The target is a TipAS antibiotic-recognition domain-containing protein from Bacillales, and the sequence used here may be a single domain of it. The binding site is mostly helical, with a few loop residues, and combines exposed hydrophobic and aromatic side chains with several acidic ones. The binder is a nanobody of 115 residues, numbered sequentially along the chain rather than by an antibody scheme.

Target sequence: MHIFNHSSVLPLKEQYANEARLIYGETDAYKVYNETMENLSADEKEKRFSDIEEIYKQIASCIDQDPSSDEVQRLIEEWKENLMHFMTCDEELLACIAHTYKFDARFKSYFNQYGNEGLADFLYSAIMQNINR

Starting nanobody: QVQLQESGGGLVQAGGSLRLSCAASGSISRYSVMTWYRQAPGKQREWVATMIGNVYKIYASSVEGRFTLSRDNAKNTVYLQMNSLKPEDTAVYYCNLAQGVKEYWGQGTQVTVSS

Structure prediction before any mutation:
């Protein structure tokens, strides 16, 4: 049935750890990211994950809109602000993250839980529109 | 402007191997996305494999376990090692580079796998 498909959905925490690894590679910055996460209290981690999950839900509700719309782009700005708690966000890094959503089935599976199989591709498009402004 | 040059294509018998190269004319960012696509005659272009940055490698299920990406940053080149080739791998292989919003395509290199 779907047990292996559902079991390939990354927990939200593991998703962020993988994004950080992708973004920083195997650099000293990845060590700093890990240290930052280890220094957050459980409540601080929970709030940050809850905030980004809410942003994903709001973007999912907009999936029928143009990715460049003001509403979608405001949500992408909120998404970027959430990321800046963990890392410096420049154009190349944001494009890099967007491409993981385009190509990595584990991220696609994660985003499908918000009720639309197209959310990962929508996020890719919305992020790329944002950095192209 | 970056230019991409694919090489390493050719004719090989089933079960054989080829190594494709995609050389970039300028520096490749550590956040670059290098993607291989292929297109057989009469078919839509198909995603094959993507290398994100220096370490993150993703493969289409049809090639996983047989194809391997690698990168030589000193030469600004990404490689696709293709092993255990099958006739259905026959296609023109294209590399794509994405750096930020900029996207570049190579001219393609023909891979033909005879049975």
């Amino acid at each position: 049935m779907h047990i292996f498909n559902h079991s390939s959905v990354l927990p939200l925490k593991e998703q962020y750890a993988n994004e950080a690894r992708l973004i920083y590679g195997e650099t000293d910055a990845y060590k700093v990211y890990n240290e930052t996460m280890e220094n957050l209290s459980a409540d601080e981690k929970e709030k940050r994950f809850s905030d980004i999950e809410e942003i994903y839900k709001q973007i999912a509700s907009c999936i029928d809109q143009d990715p460049s719309s003001d509403e979608v782009q405001r949500l992408i700005e909120e998404w970027k602000e959430n990321l800046m708690h963990f890392m410096t966000c420049d154009e190349e890094l944001l494009a890099c993250i967007a491409h993981t959503y385009k190509f990595d089935a584990r991220f696609k599976s994660y985003f499908n839980q918000y009720g639309n199989e197209g959310l990962a591709d929508f996020l890719y498009s919305a992020i790329m529109q944002n950095i192209n402004r | 402007q970056v230019q991409l040059q694919e090489s390493g294509g050719g004719l090989v018998q089933a079960g054989g191997s080829l190594r494709l190269s995609c050389a970039a004319s300028g520096s490749i960012s550590r956040y670059s996305v290098m993607t291989w696509y292929r297109q057989a005659p009469g078919k839509q272009r198909e995603w094959v494999a993507t290398m994100i940055g220096n370490v993150y490698k993703i493969y289409a299920s049809s090639v996983e376990g047989r194809f391997t990406l690698s990168r030589d940053n000193a030469k600004n080149t990404v490689y696709l090692q293709m092993n255990s080739l099958k006739p259905e791998d026959t296609a023109v292989y294209y590399c794509n580079l994405a750096q930020g919003v900029k996207e570049y395509w190579g001219q393609g290199t023909q891979v033909t796998v005879s049975s």

At the outset, the nanobody's CDR1 lies against the target's Glu92, Leu93, Cys96 and His99. CDR2 covers target Thr100, Phe103, Asp104 and Arg106, and CDR3 reaches Glu91, Ile131 and Asn132. Beside this surface run target residues Arg21 to Thr27, where a helix gives way to a loop.

Nothing here is measured in a lab: the structures and the effect of every change are computed. Each trial makes one or more substitutions in the parent, meaning the best design so far, and is compared with it.

## Trial 1: Ile52Lys

Ile52Lys is predicted to make the nanobody bind the target far worse. In the parent, CDR2 residue Ile52 rests against target Thr100. With lysine there, the complex cannot be modelled reliably, so there are no new contacts to inspect. A plausible reading is that this position is enclosed on binding, and that a charge would have to give up its water without finding a partner. The starting design remains the parent.

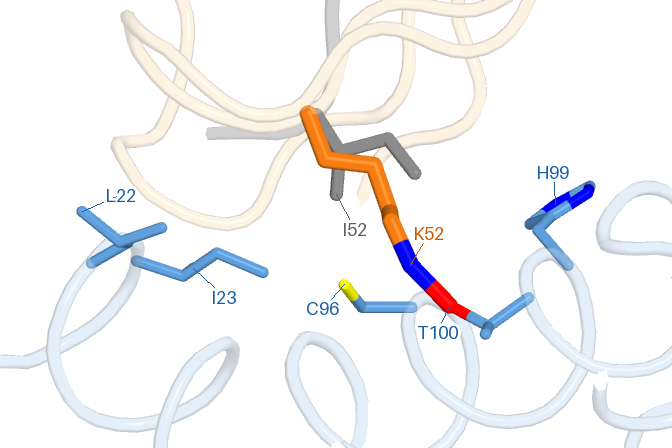
Ile52Lys near target Leu22, Ile23, Cys96, His99 and Thr100, with the old side chain in gray, the new one in orange and target residues in blue. Dashes in these pictures mark polar contacts in a single prediction; a bond that most other predictions lack is treated as absent in the text.

## Trial 2: Tyr31Met + Val55Leu

With Tyr31Met + Val55Leu included, the nanobody is expected to outbind the parent. In CDR1, Tyr31 lies against target Glu92, Leu93 and Cys96, whereas Met31 keeps Glu92 and Leu93 and trades Cys96 for Tyr24. In CDR2, Val55 grazes target Glu26, and Leu55 instead brushes Arg21 and Leu22. Binder Val33 also gains contact with target Cys96, and binder Ile52 with target His99.

Flexible methionine may fit between the target's helices more easily than a rigid ring, but the substitutions arrive together and neither can be given the credit. Both are carried forward.

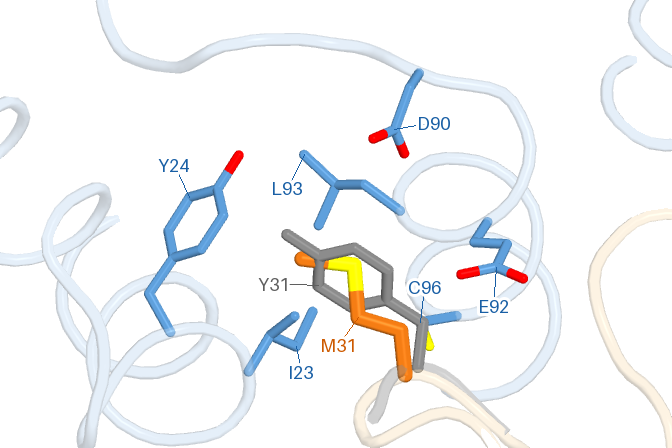
Tyr31Met among target Ile23, Tyr24, Asp90, Glu92, Leu93 and Cys96.

## Trial 3: Ser32Trp

Variant Ser32Trp is predicted to lower affinity sharply. Ser32, in CDR1, makes only slight contact with target Cys96, and the tryptophan variant yields no dependable binding arrangement. The contacts therefore cannot explain the loss, although so large a ring might distort the loop that presents binder Met31 and Val33. The parent keeps serine.

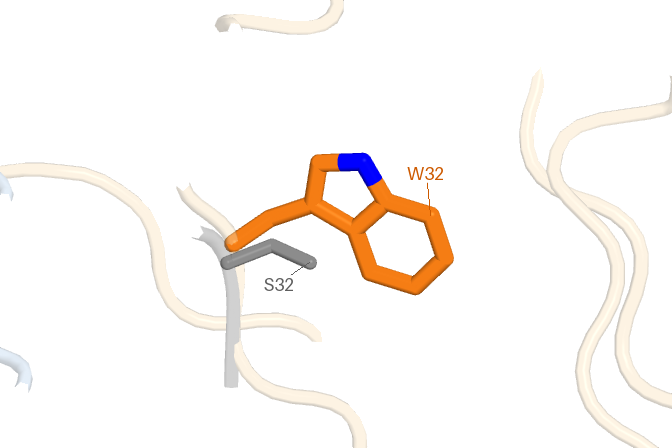
Ser32Trp laid onto the parent's pose, with no target residue close enough to be drawn.

## Trial 4: Gln99Arg

As a result of Gln99Arg, the nanobody gains predicted affinity. Gln99, in CDR3, hardly reaches target Glu92, while the longer, positively charged arginine lies against it and forms a salt bridge. Elsewhere, binder Met31 picks up target Cys96. Binder Asn54 gains a backbone-to-backbone hydrogen bond with target Ile23 and a hydrogen bond to the backbone of Gly25.

Pairing an acidic target residue with a complementary charge is the likeliest source of the gain, perhaps helped by the closer seating of CDR2. This variant becomes the parent.

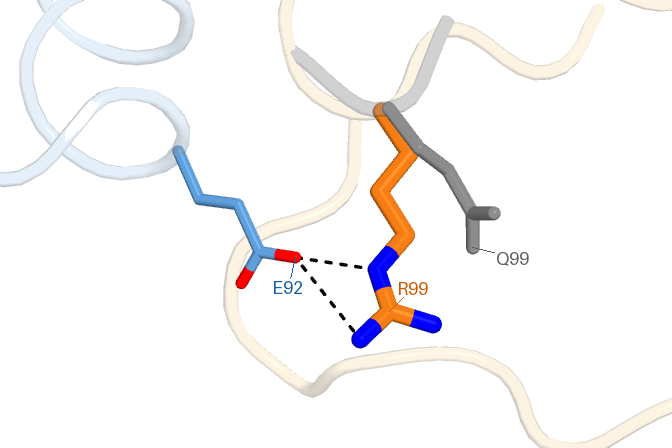
Gln99Arg beside target Glu92.

## Trial 5: Gly53Lys

Against the target, the Gly53Lys form is predicted to perform far worse than the parent. Gly53, in CDR2, sits just within reach of target Ile23 and Cys96. Lysine makes firmer contact with Cys96 and hydrogen-bonds to the Ile23 backbone, but its neighbors pay for this. Binder Met31 loses target Ile23 and Tyr24, and binder Asn54 loses its backbone bond to Ile23. The side chain seems to wedge apart surfaces that glycine allows to meet, and it is not kept.

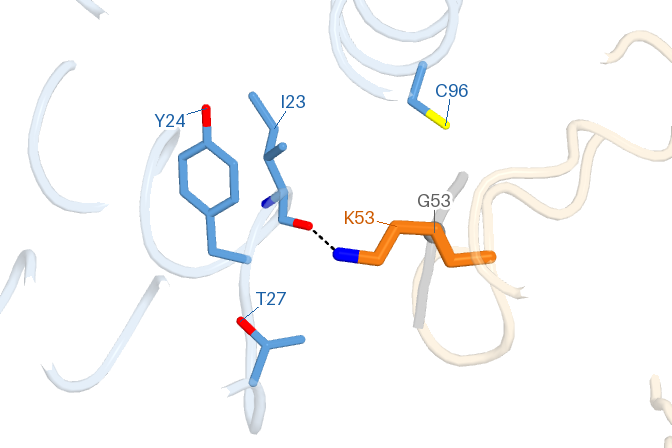
Gly53Lys with target Ile23, Tyr24, Thr27 and Cys96.

## Trial 6: Leu55Pro

Leu55Pro weakens modelled binding. In the current parent, Leu55 rests against target Leu22 and shares a backbone hydrogen bond with it, whereas proline holds no lasting contact with the target. Binder Asn54 loses its bonds to target Ile23 and Gly25, and binder Ser29 its bond to target Glu92, although binder Tyr56 gains one to target Arg106.

Proline lacks a backbone NH and restricts the chain's shape, so it probably disrupts the pairing between CDR2 and the target's backbone. Leucine stays.

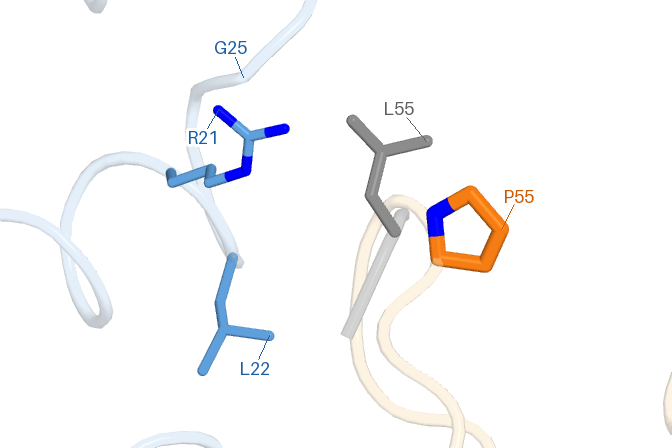
Leu55Pro next to target Arg21, Leu22 and Gly25.

## Trial 7: Ile52Asp

With Ile52Asp present, the nanobody is expected to fall far short of the parent. Ile52 now touches target Cys96, His99 and Thr100, and replacing it with aspartate leaves the complex without a trustworthy model. Since lysine has the same effect, the sign of the charge does not seem to be the issue. This pocket appears to favor a nonpolar side chain, and Ile52 is retained.

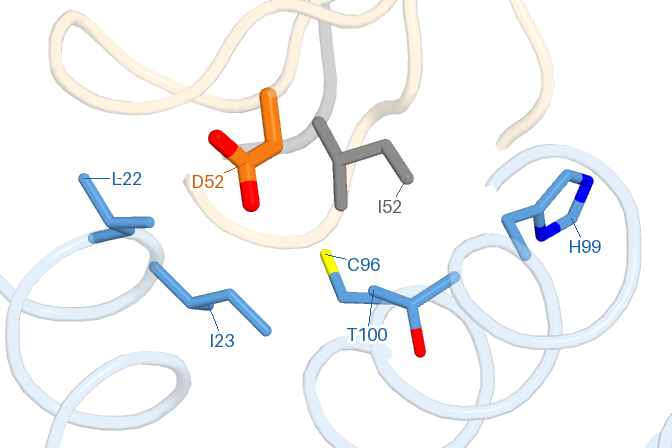
Ile52Asp laid onto the parent's pose, near target Leu22, Ile23, Cys96, His99 and Thr100.

## Trial 8: Asn54Glu

Variant Asn54Glu is predicted to enhance affinity. Asn54, in CDR2, has a backbone bond with target Ile23 and a hydrogen bond to the backbone of Gly25. Glutamate keeps the Ile23 bond and exchanges the other for broader contact with Tyr24, Gly25 and Thr27.

No salt bridge appears, so the benefit may owe more to the longer side chain lying along the target's loop than to its charge. Glu54 joins the parent.

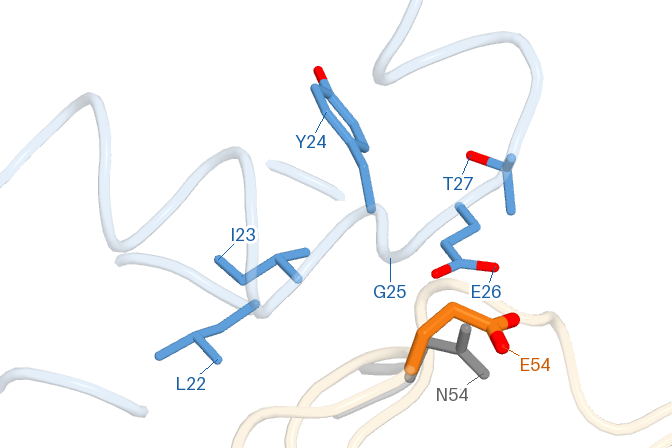
Asn54Glu alongside the target stretch from Leu22 to Thr27.

## Trial 9: Ser32Thr + Ala98Met

With Ser32Thr + Ala98Met, predicted affinity is neither gained nor lost. Thr32 skims target Cys96 just as serine does. In CDR3, Met98 settles against target His99, which alanine only grazes, and binder Arg99 adds close contact with target Glu92. Extra contact evidently does not guarantee a better outcome, though opposing effects of the two substitutions cannot be excluded. Neither is carried forward.

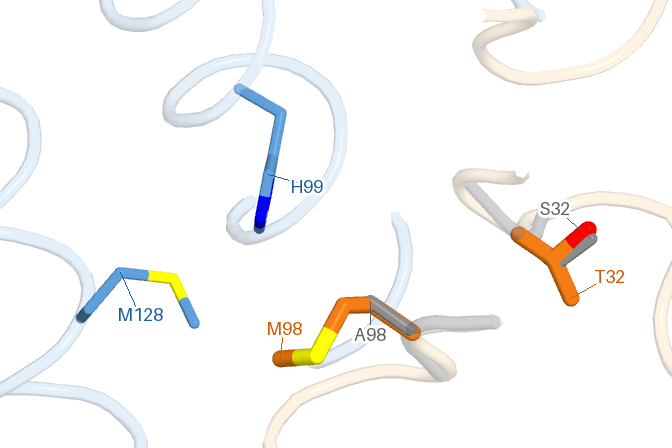
Ser32Thr + Ala98Met, with target His99 and Met128.

## Trial 10: Gly53Thr

The Gly53Thr form performs far worse than the parent in the prediction. Where glycine lightly meets target Ile23 and Cys96, threonine presses against Ile23 and hydrogen-bonds to the Leu22 backbone. Binder Arg99 draws closer to target Glu92, but binder Glu54 loses its backbone bond to target Ile23 and its contacts with Tyr24 and Gly25.

Even a small side chain thus unsettles the next residue. Glycine may be needed for lack of room, or because it permits backbone angles that other residues resist. The parent is unchanged.

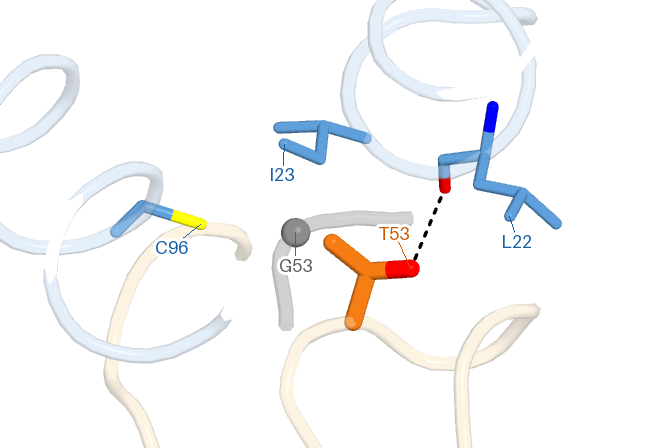
Gly53Thr near target Leu22, Ile23 and Cys96.

## Trial 11: Tyr56His

Tyr56His is expected to make the nanobody bind less well. Tyr56, in CDR2, lies against target Leu22, Thr100 and Asp104, with a hydrogen bond to Asp104 and a backbone bond to Leu22. Histidine preserves all of this except the backbone bond, while binder Glu54 loses contact with target Tyr24, Gly25 and Thr27. The larger tyrosine ring may hold CDR2 in the position that its neighbors need, and it stays in the parent.

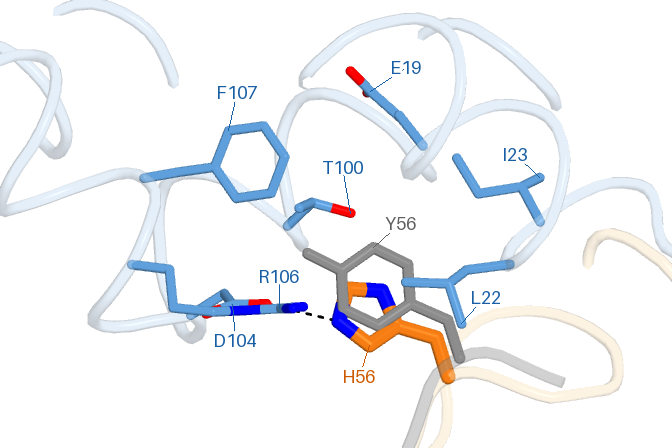
Tyr56His among target Leu22, Ile23, Thr100, Asp104, Arg106 and Phe107.

## Trial 12: Leu55Ile

Carrying Leu55Ile, the nanobody is predicted to underperform the parent by a wide margin. Leu55 contacts target Leu22 and Gly25 and has a backbone bond with Leu22. Isoleucine keeps only the nonpolar contact with Leu22, and binder Glu54 loses its bond to target Ile23 along with its contacts to Tyr24 and Gly25.

The two side chains have the same atoms, but isoleucine branches right beside the backbone. As with proline, constraining the chain here probably spoils its pairing with the target. Leucine is kept.

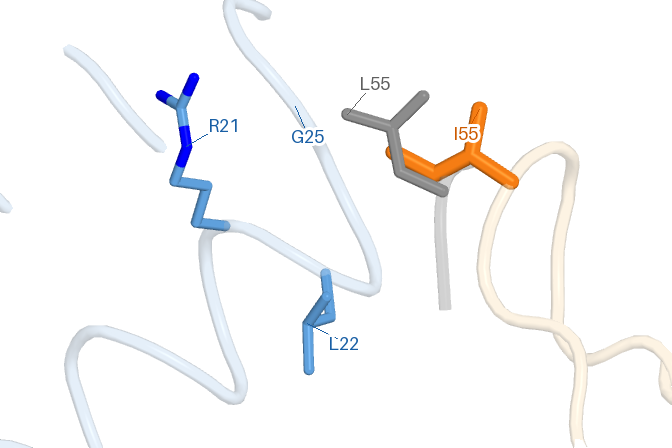
Leu55Ile beside target Arg21, Leu22 and Gly25.

## Trial 13: Val33Ile

Variant Val33Ile comes out as affinity-lowering in the computation. Val33, in CDR1, sits against target Cys96 and His99, and isoleucine extends this contact to Ala95. Binder Arg99 also fits more closely against target Glu92. However, binder Ile52 loses target His99 and Thr100, and binder Ser29 loses its hydrogen bond to target Glu92. The added carbon may prop the nanobody away from the helix in a spot that valine already fills. Val33 remains.

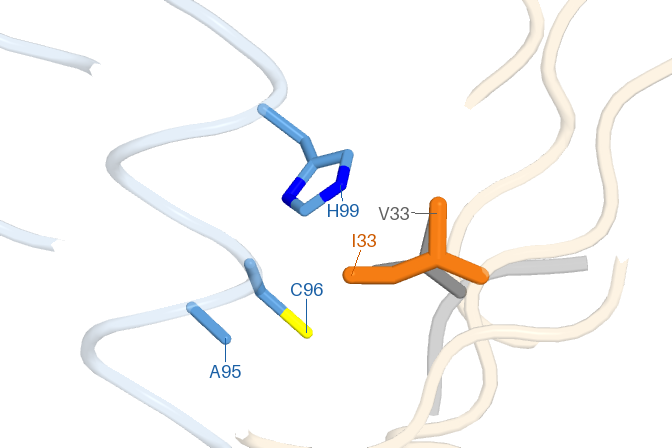
Val33Ile against target Ala95, Cys96 and His99.

## Trial 14: Thr50Phe + Gly53Ile

As a result of Thr50Phe + Gly53Ile, much predicted affinity is lost. In CDR2, Thr50 touches target Phe103, and Phe50 reaches His99 as well. Ile53 makes no stable contact, giving up glycine's light touch on target Ile23 and Cys96. Binder Tyr56 gains target Ile23 and binder Arg99 tightens against Glu92, but the binder's Met31 loses Ile23, its Ile52 loses His99, and its Ser29 loses the bond to Glu92.

The earlier results at position 53 make isoleucine the natural suspect, but Thr50Phe is not tested alone and its effect is unknown. Both are dropped.

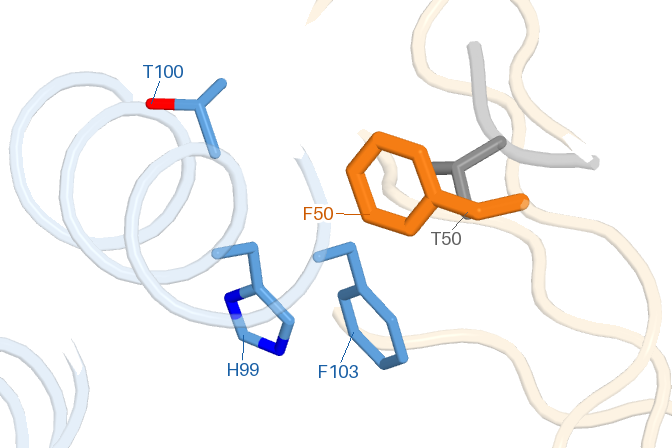
Thr50Phe near target His99, Thr100 and Phe103.

## Trial 15: Glu54Gly + Val101Ile

The Glu54Gly + Val101Ile form is modelled as binding far more weakly than the parent. Glu54 has a backbone bond with target Ile23 and lies along Tyr24, Gly25 and Thr27, whereas glycine keeps no consistent contact. Binder Leu55 also loses its bond to target Leu22 and its contact with Gly25. In CDR3, Ile101 touches target Ile131 and Asn132 as valine does, but lacks valine's backbone hydrogen bond to Glu91.

Most of the lost contacts surround position 54, suggesting that glycine loosens CDR2, although the two effects cannot be separated. Neither substitution is kept.

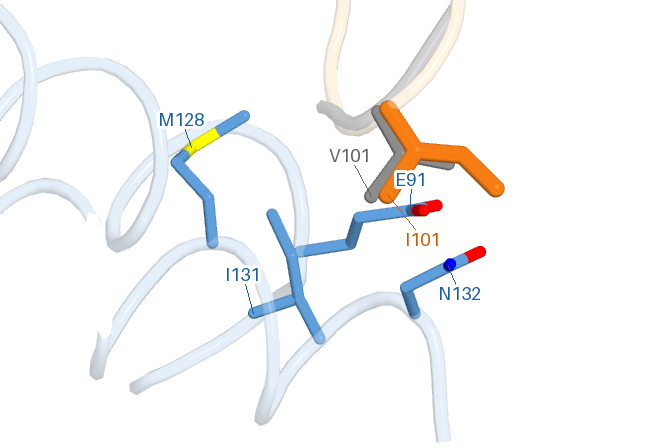
Val101Ile with target Glu91, Met128, Ile131 and Asn132.

## Trial 16: Gly53Arg

Gly53Arg makes predicted binding far worse. Arginine only brushes target Ile23 and Thr27, in place of glycine's slight contact with Ile23 and Cys96. Binder Tyr56 gains target Ile23, but binder Met31 loses it, and binder Glu54 loses both its backbone bond to Ile23 and its contact with Tyr24. Like lysine and threonine, arginine seems to pull the adjacent backbone away from the target. The parent keeps glycine.

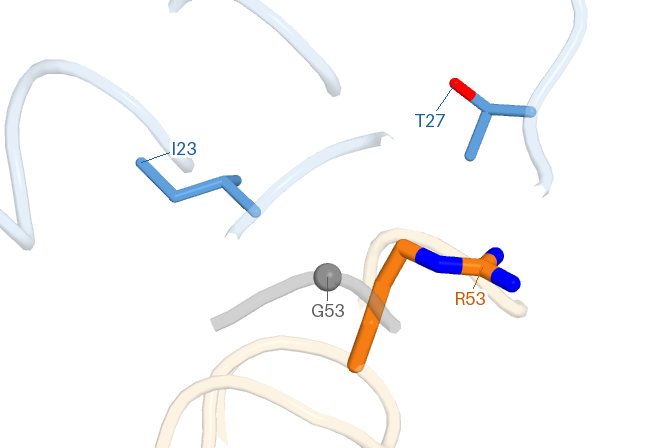
Gly53Arg near target Ile23 and Thr27.

## What this target wants from a binder

The best design overall is the parent established in trial 8, carrying Tyr31Met + Asn54Glu + Val55Leu + Gln99Arg. It is predicted to bind far better than the starting nanobody, and its interface is modelled with confidence.

Final nanobody: QVQLQESGGGLVQAGGSLRLSCAASGSISRMSVMTWYRQAPGKQREWVATMIGELYKIYASSVEGRFTLSRDNAKNTVYLQMNSLKPEDTAVYYCNLARGVKEYWGQGTQVTVSS

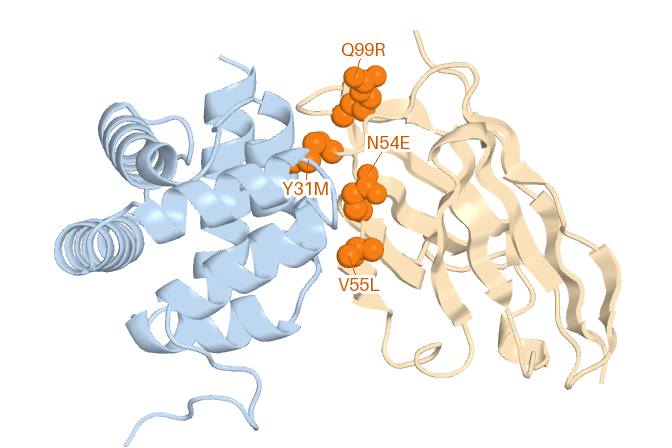
The whole final complex, with the target in pale blue, the binder in pale orange and the side chains that differ from the start as orange spheres.

The predictions favor a CDR2 that pairs its backbone with target Leu22 and Ile23. On the binder, this takes glycine at 53, a long side chain such as glutamate at 54, leucine at 55, and tyrosine at 56, which also hydrogen-bonds to target Asp104.

Beside that pairing, the models favor closely fitted nonpolar residues. Binder Ile52 and Val33 cover target Cys96 and His99, and binder Met31, adopted together with Leu55, bridges target Ile23, Tyr24, Glu92 and Leu93. A positive charge at binder position 99 suits target Glu92, which also bonds to binder Ser29. The binder's Thr35, Trp47, Thr50 and Ile58 surround target Phe103, and its Val101 meets target Glu91, Ile131 and Asn132, though none of these binder residues is varied alone.

The predictions disfavor a charge at binder position 52, every side chain tried at 53, proline or isoleucine at 55, histidine at 56, tryptophan at 32 and extra bulk at 33. Above all, they disfavor gaining a local contact at the cost of the CDR2 backbone bonds and the neighboring contacts that already fit.